The target was a bacterial nucleotidyltransferase domain-containing protein. Its site combined helices rich in charged side chains with loops carrying several hydrophobic ones.

Target sequence: MPRAATPLGEKDFLRGPDSSVPRGSVPIEDVYRQIAEFAREAGARRVILFGSRARGTNRPKSDIDLAIEGCPDFYALYDRLQDELWSLLELDIVNLDGHVSDELRREIARDGKVLYESEDA

Starting nanobody (VHH) sequence: EVQLVESGGGLVQPGGSLRLSCAASGFTVIASFTGWFRQAPGQEREFVAAIRLFGGSTDYSDSAEGRFTISRDNAKNTVYLQMNSLKPEDTGVYFCARARGPRGEGVYYVWGQGTQVTVSS

A model of the two together, with the target as the first chain:
């Protein structure tokens, strides 16, 4: 049996019939579940949704505002969220282990909804 | 160490059935968009079927619709392709692949090694 004739690389994106390209959004609840799964795999301690979506005042196309705490490699999780999350919505991602204004910390504490928290500290 | 490993290929007579498996490691299939592709010798790789994250909605190529079923077993972290009513034109190497999100370049970027399906008298 011959090996695959085409090496996988820059041409791994395949265009075919209209159904061959991932299309459309998924329900926002599934996006939140995906964020939680990425956070778990990255070893983050907690991920918090804040902003208009957490308050319930968002429009359908409002940003997803996330605060991340205790992530061993914050930038790896950040990049994965930007590249692999099944959403076209803009992400605003804050590292709670970094420099965060007092005002923003109060907003997150007031409005935040926990999307993911590790079982153990 | 993200990997996809296909199995279940073989030789089958026209009208027969096969079930392909795509075992994943290094990531969770329920939180990913996973597709099946196939490639006949001298041809471009073509889309066969895909299953979306969580809710599990599916897409099929015209040639697969009605005959093939994509599914997943989250406990085994495995995606399946059940192929019924096989025809000689279904012959080829079958690959599973994981997609990026809709904003990422290269929609399918992690590929398995493939499993050979041969439909012949």
């Amino acid at each position: 049996m011959p090996r695959a004739a085409t090496p996988l690389g820059e041409k791994d994106f395949l265009r075919g019939p209209d159904s061959s390209v991932p299309r459309g959004s998924v329900p926002i609840e599934d996006v939140y579940r995906q964020i939680a799964e990425f956070a778990r795999e990255a070893g983050a301690r907690r991920v918090i949704l804040f902003g208009s979506r957490a308050r319930g005042t968002n429009r359908p196309k409002s940003d997803i505002d996330l605060a991340i705490e205790g992530c061993p490699d914050f930038y790896a999780l950040y990049d994965r969220l930007q590249d692999e999350l099944w959403s076209l919505l803009e992400l605003d991602i804050v590292n709670l282990d970094g420099h965060v204004s007092d005002e923003l910390r109060r907003e997150i504490a007031r409005d935040g909804k926990v999307l993911y928290e590790s079982e153990d500290a | 160490e993200v990997q996809l490993v296909e199995s279940g290929g073989g030789l089958v007579q026209p009208g027969g059935s096969l079930r392909l498996s795509c075992a994943a490691s290094g990531f969770t299939v329920i939180a990913s968009f996973t597709g099946w592709f196939r490639q006949a010798p001298g041809q471009e790789r073509e889309f066969v079927a895909a299953i979306r994250l969580f809710g599990g909605s599916t897409d099929y190529s015209d040639s697969a619709e009605g005959r093939f079923t994509i599914s997943r077993d989250n406990a085994k972290n495995t995606v399946y392709l059940q192929m019924n009513s096989l025809k000689p034109e279904d012959t080829g190497v079958y690959f599973c692949a994981r997609a990026r999100g809709p904003r990422g370049e290269g929609v399918y970027y992690v590929w398995g090694q493939g499993t050979q399906v041969t439909v012949s008298s």

Residues were numbered sequentially along each chain, with no antibody scheme. All structures were predicted, and every effect came from a computed assessment of the interface rather than a measurement.

At the start, the binder's CDR1 and CDR2 lay against the target helix spanning D30 to E41, while CDR3 met the stretch from R80 to L91. All three loops touched target W86, and the framework rested on target L14 and S20.

A31→N, in CDR1, was expected to reduce affinity relative to the starting design. Alanine had leaned on target E37 and hydrogen-bonded through its backbone to target Q34. The asparagine variant could not be placed reliably, perhaps because there was little room beside the helix.

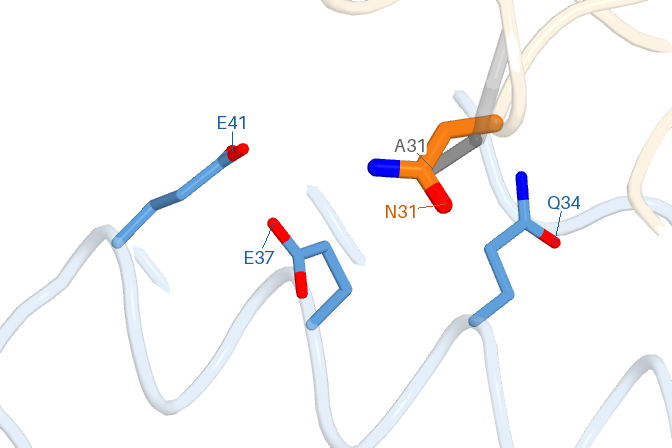
Binder mutation A31→N near target Q34, E37 and E41, with the old side chain gray, the new one orange and target residues blue. Only one of the repeated predictions is pictured each time, with dashes for its possible hydrogen bonds; the discussion ignores those that don't recur across predictions.

F33→P, also in CDR1, left predicted affinity about the same and was not kept. Phenylalanine had touched target P22 and W86, whereas proline touched only W86. The pose shifted and binder W111 left target L14, with little apparent net cost.

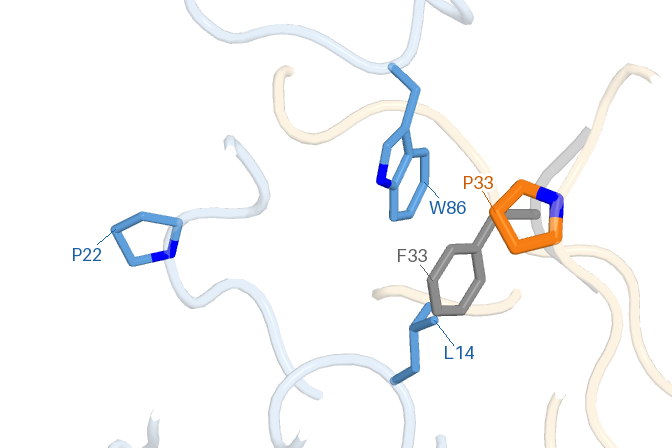
Binder mutation F33→P with target L14, P22 and W86.

The predicted effect of R103→N in CDR3 was neutral, so arginine stayed. It had hydrogen-bonded to target Q82 and the backbone of S87 and L89, and lain against Q82 and L91. Asparagine merely grazed target L88. The contacts did not explain why losing so much mattered so little.

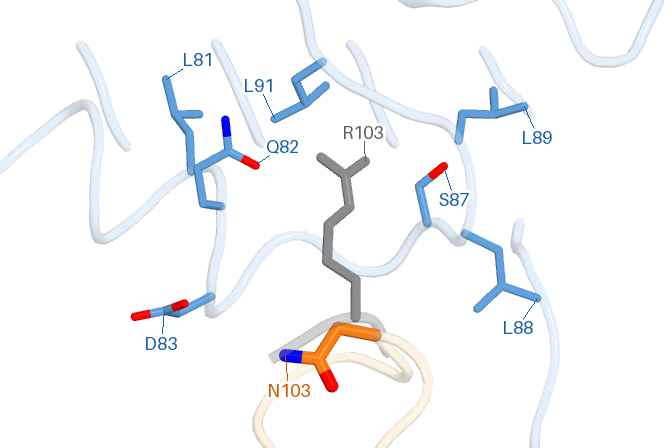
Binder mutation R103→N with target Q82, S87, L88, L89 and L91.

With A31→W, predicted affinity fell. Alanine's contacts with target Q34 and E37 gave way to an uncertain pose. Since both a polar amide and a large aromatic ring had fared worse here, size seemed the likeliest constraint.

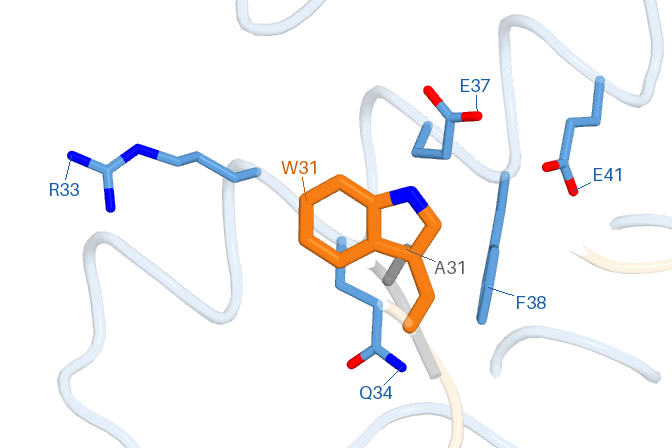
Binder mutation A31→W beside target Q34, E37, F38 and E41.

R100→L, in CDR3, had a strongly negative predicted effect. Arginine had formed a salt bridge with target D83, which an uncharged leucine could not supply. That loss was a plausible cause, though the variant yielded no dependable structure to inspect.

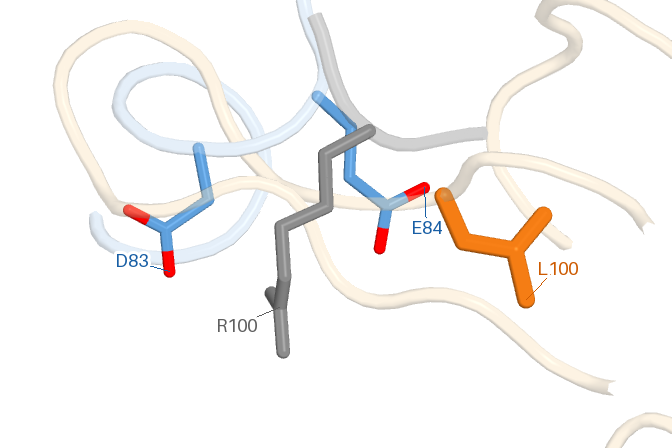
Binder mutation R100→L, overlaid on the earlier design's pose, with target D83 and E84.

Predicted affinity rose with R52→Y in CDR2, and this variant became the running best. Arginine had hydrogen-bonded to the backbone of target R23; tyrosine instead settled against target P22 and W86, whose rings probably suited an aromatic neighbor. Binder G55 also gained a backbone hydrogen bond to target D30, while binder T28, F47 and P102 lost their packing against target E37, S20 and S87, respectively.

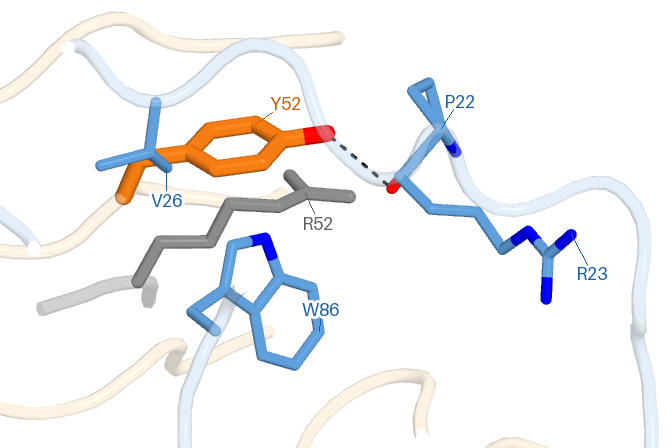
Binder mutation R52→Y among target P22, R23, V26 and W86.

On that new background, F54→V in CDR2 sharply decreased predicted affinity. Phenylalanine had lain across target D30, R33 and Q34, and with valine the binding pose was unresolved. Polar side chains have carbon stems that a flat ring can cover, and valine may have been too short to do so.

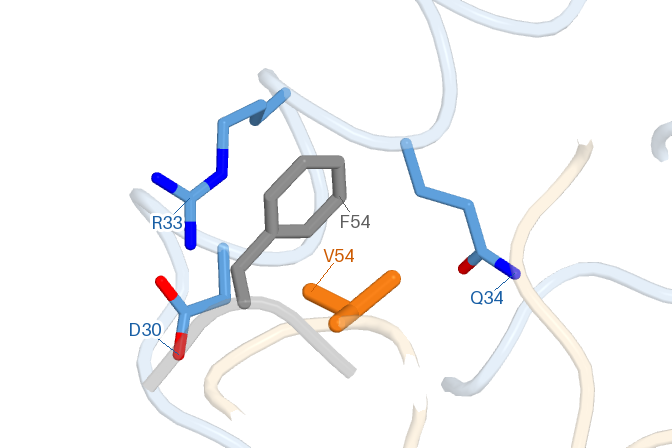
Binder mutation F54→V beside target D30, R33 and Q34.

R98→Y, in CDR3, made essentially no difference to predicted affinity and was set aside. Arginine had formed a salt bridge with target E84 but sat near the positive charge of target R80. Tyrosine hydrogen-bonded to E84 instead, so the lost attraction and the relieved repulsion may have cancelled.

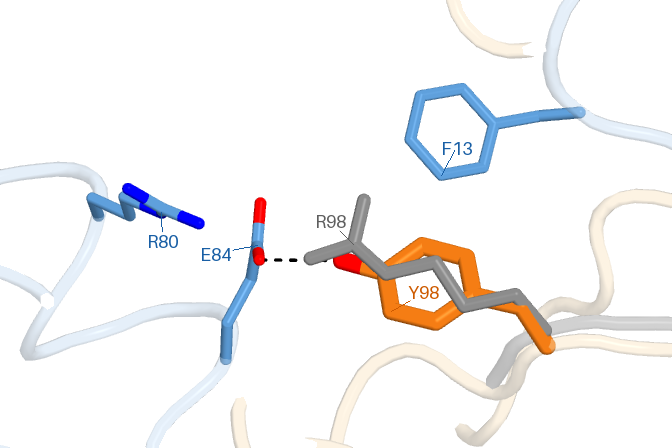
Binder mutation R98→Y with target F13, R80 and E84.

G101→F, further along CDR3, was expected to reduce affinity greatly. In the running best, glycine only brushed target D83, E84, L85 and W86, and the phenylalanine variant had no trustworthy placement. The loop probably needed glycine's small size or backbone freedom to pass so close to the target.

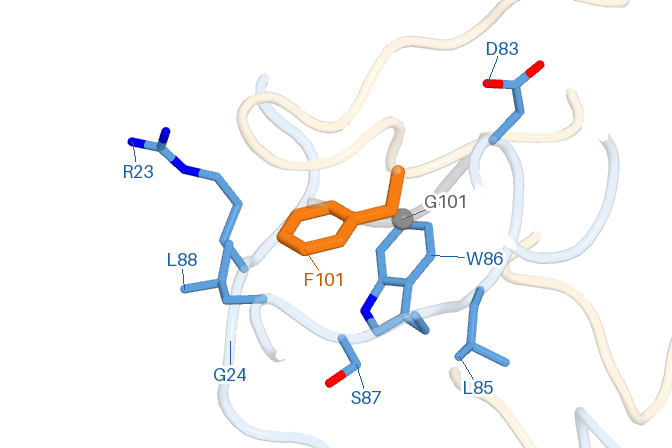
Binder mutation G101→F near target R23, D83, L85 and W86.

The predicted effect of Y108→R in CDR3 was positive, and the mutation joined Y52 in the running best. Tyrosine had rested on target F13 and R15, while arginine brought a like charge close to R15, which could not account for a gain. The pose also shifted, with binder V107 reaching target R23 and binder R103 no longer packing against target Q82. The benefit may have come from that rearrangement.

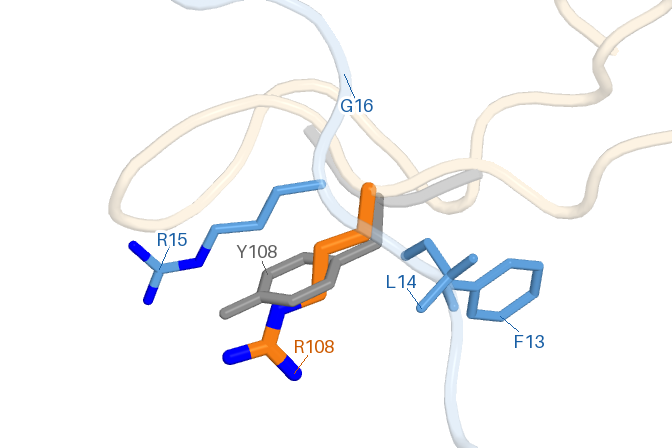
Binder mutation Y108→R beside target F13, L14, R15 and G16.

S32→Y, in CDR1, produced a large increase in predicted affinity and was carried forward with Y52 and R108. Serine had made no consistent target contact. Tyrosine lay against target F38 and hydrogen-bonded to E41 and R80, apparently using its ring and hydroxyl to bridge two helices. Elsewhere, binder V2 and R108 gained packing against target L8 and L14, while binder F33 and Y109 lost theirs against target P22 and V21.

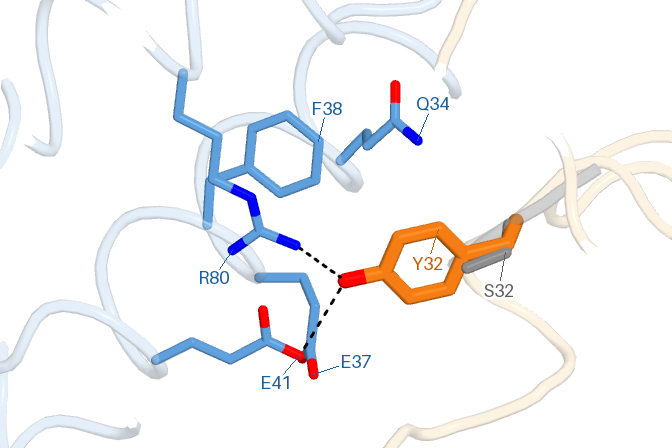
Binder mutation S32→Y with target F38, E41 and R80.

Predicted affinity fell steeply with G55→S in CDR2. Serine retained glycine's backbone hydrogen bond to target D30 and added another to the same residue, so the contacts left the drop unexplained. One possibility was that the loop required a backbone shape that glycine adopts more easily.

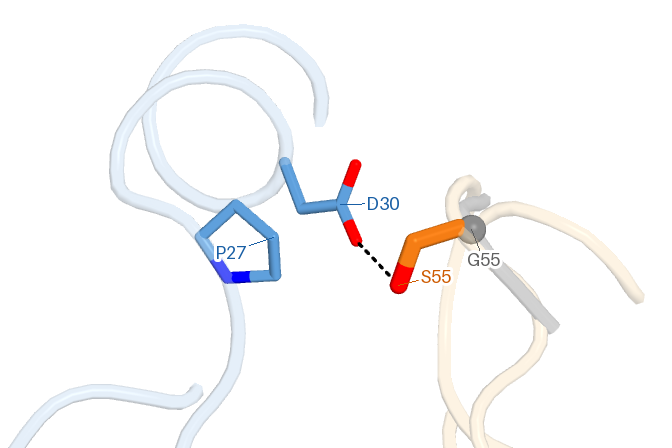
Binder mutation G55→S near target P27 and D30.

For F54→L, the predicted effect was strongly negative. The ring's packing against target D30, R33 and Q34 gave way to a complex that could not be modelled with confidence. Taken with the valine variant, this suggested that hydrophobicity alone was insufficient and that a broad aromatic face mattered.

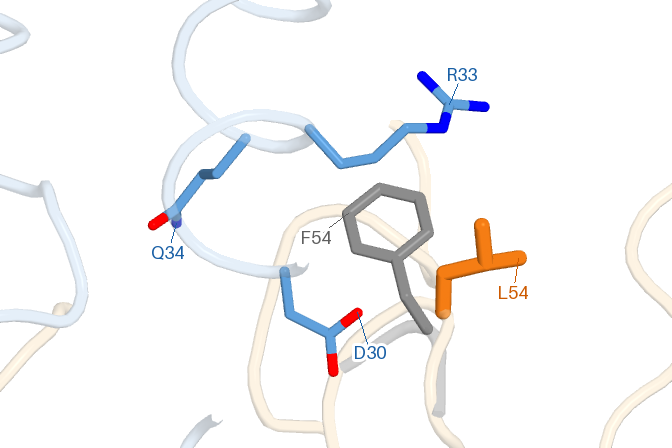
Binder mutation F54→L beside target D30, R33 and Q34.

R98→M decreased predicted affinity. In the running best, arginine still sat near target R80 but no longer bridged to E84; methionine removed the like charge and found no stable partner. As the pose shifted, binder G101 and R103 gained contacts along target Q82 to L85, but binder Y32 lost its hydrogen bond to target E41, and binder V2 and F37 left target L8 and P17. Since tyrosine had been tolerated earlier, this position may have favored a side chain capable of hydrogen bonding.

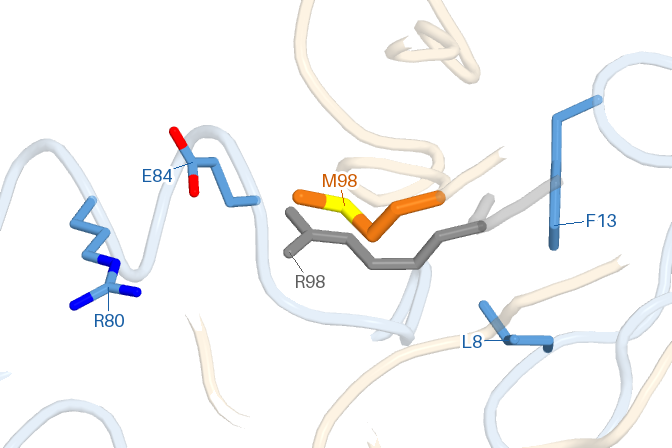
Binder mutation R98→M with target L8, F13, R80 and E84.

R100→W was expected to reduce affinity. Arginine had paired with target D83 and lain against F13 and E84, whereas tryptophan engaged only E84, through packing and a hydrogen bond. Binder R103 gained packing against target D83 and L91, but binder V2, A99 and G104 lost contacts with target L8, W86 and R23, respectively. As with leucine, the missing salt bridge was a likely contributor.

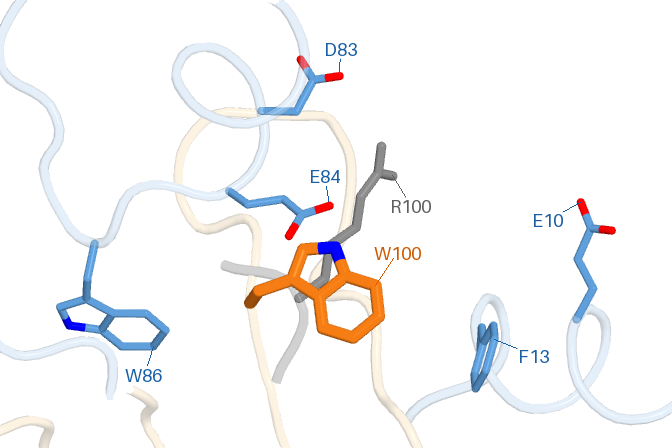
Binder mutation R100→W with target F13, D83, E84 and W86.

The best design overall carried S32→Y, R52→Y and Y108→R. Its predicted affinity was far above that of the start, and its interface was modelled with confidence.

Final sequence: EVQLVESGGGLVQPGGSLRLSCAASGFTVIAYFTGWFRQAPGQEREFVAAIYLFGGSTDYSDSAEGRFTISRDNAKNTVYLQMNSLKPEDTGVYFCARARGPRGEGVRYVWGQGTQVTVSS

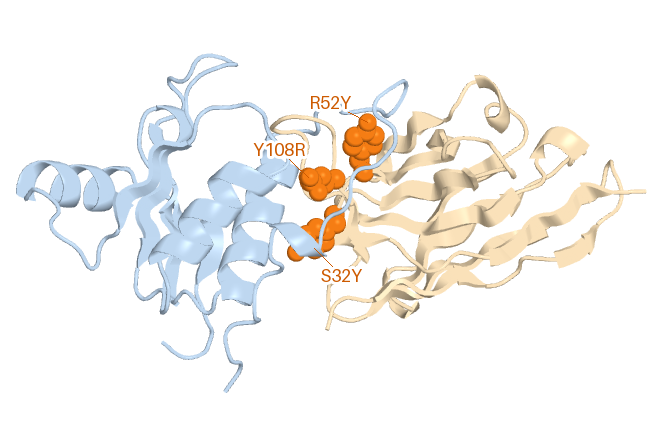
The whole final complex, with the target pale blue, the binder pale orange and the side chains changed from the start as orange spheres.

Against this target, the predictions favored aromatic side chains at three binder positions: Y32 reaching target F38, E41 and R80, Y52 beside target W86, and F54 across target D30, R33 and Q34. Target W86 formed a hydrophobic hub, also touched by binder F33, L53, A99 and P102. In CDR3, the predictions favored arginine at 100, paired with target D83, and at 108, where it finally lay against target F13 and L14, although the reason for its advantage remained unclear.

The computed preference was to keep binder A31, G55 and G101 small, and to have arginine or tyrosine at 98. Positions 33 and 103 each tolerated the one replacement tried. The changes to avoid, by these predictions, were enlarging the small residues, replacing the F54 ring with an aliphatic chain, placing methionine at 98 and removing the positive charge at 100.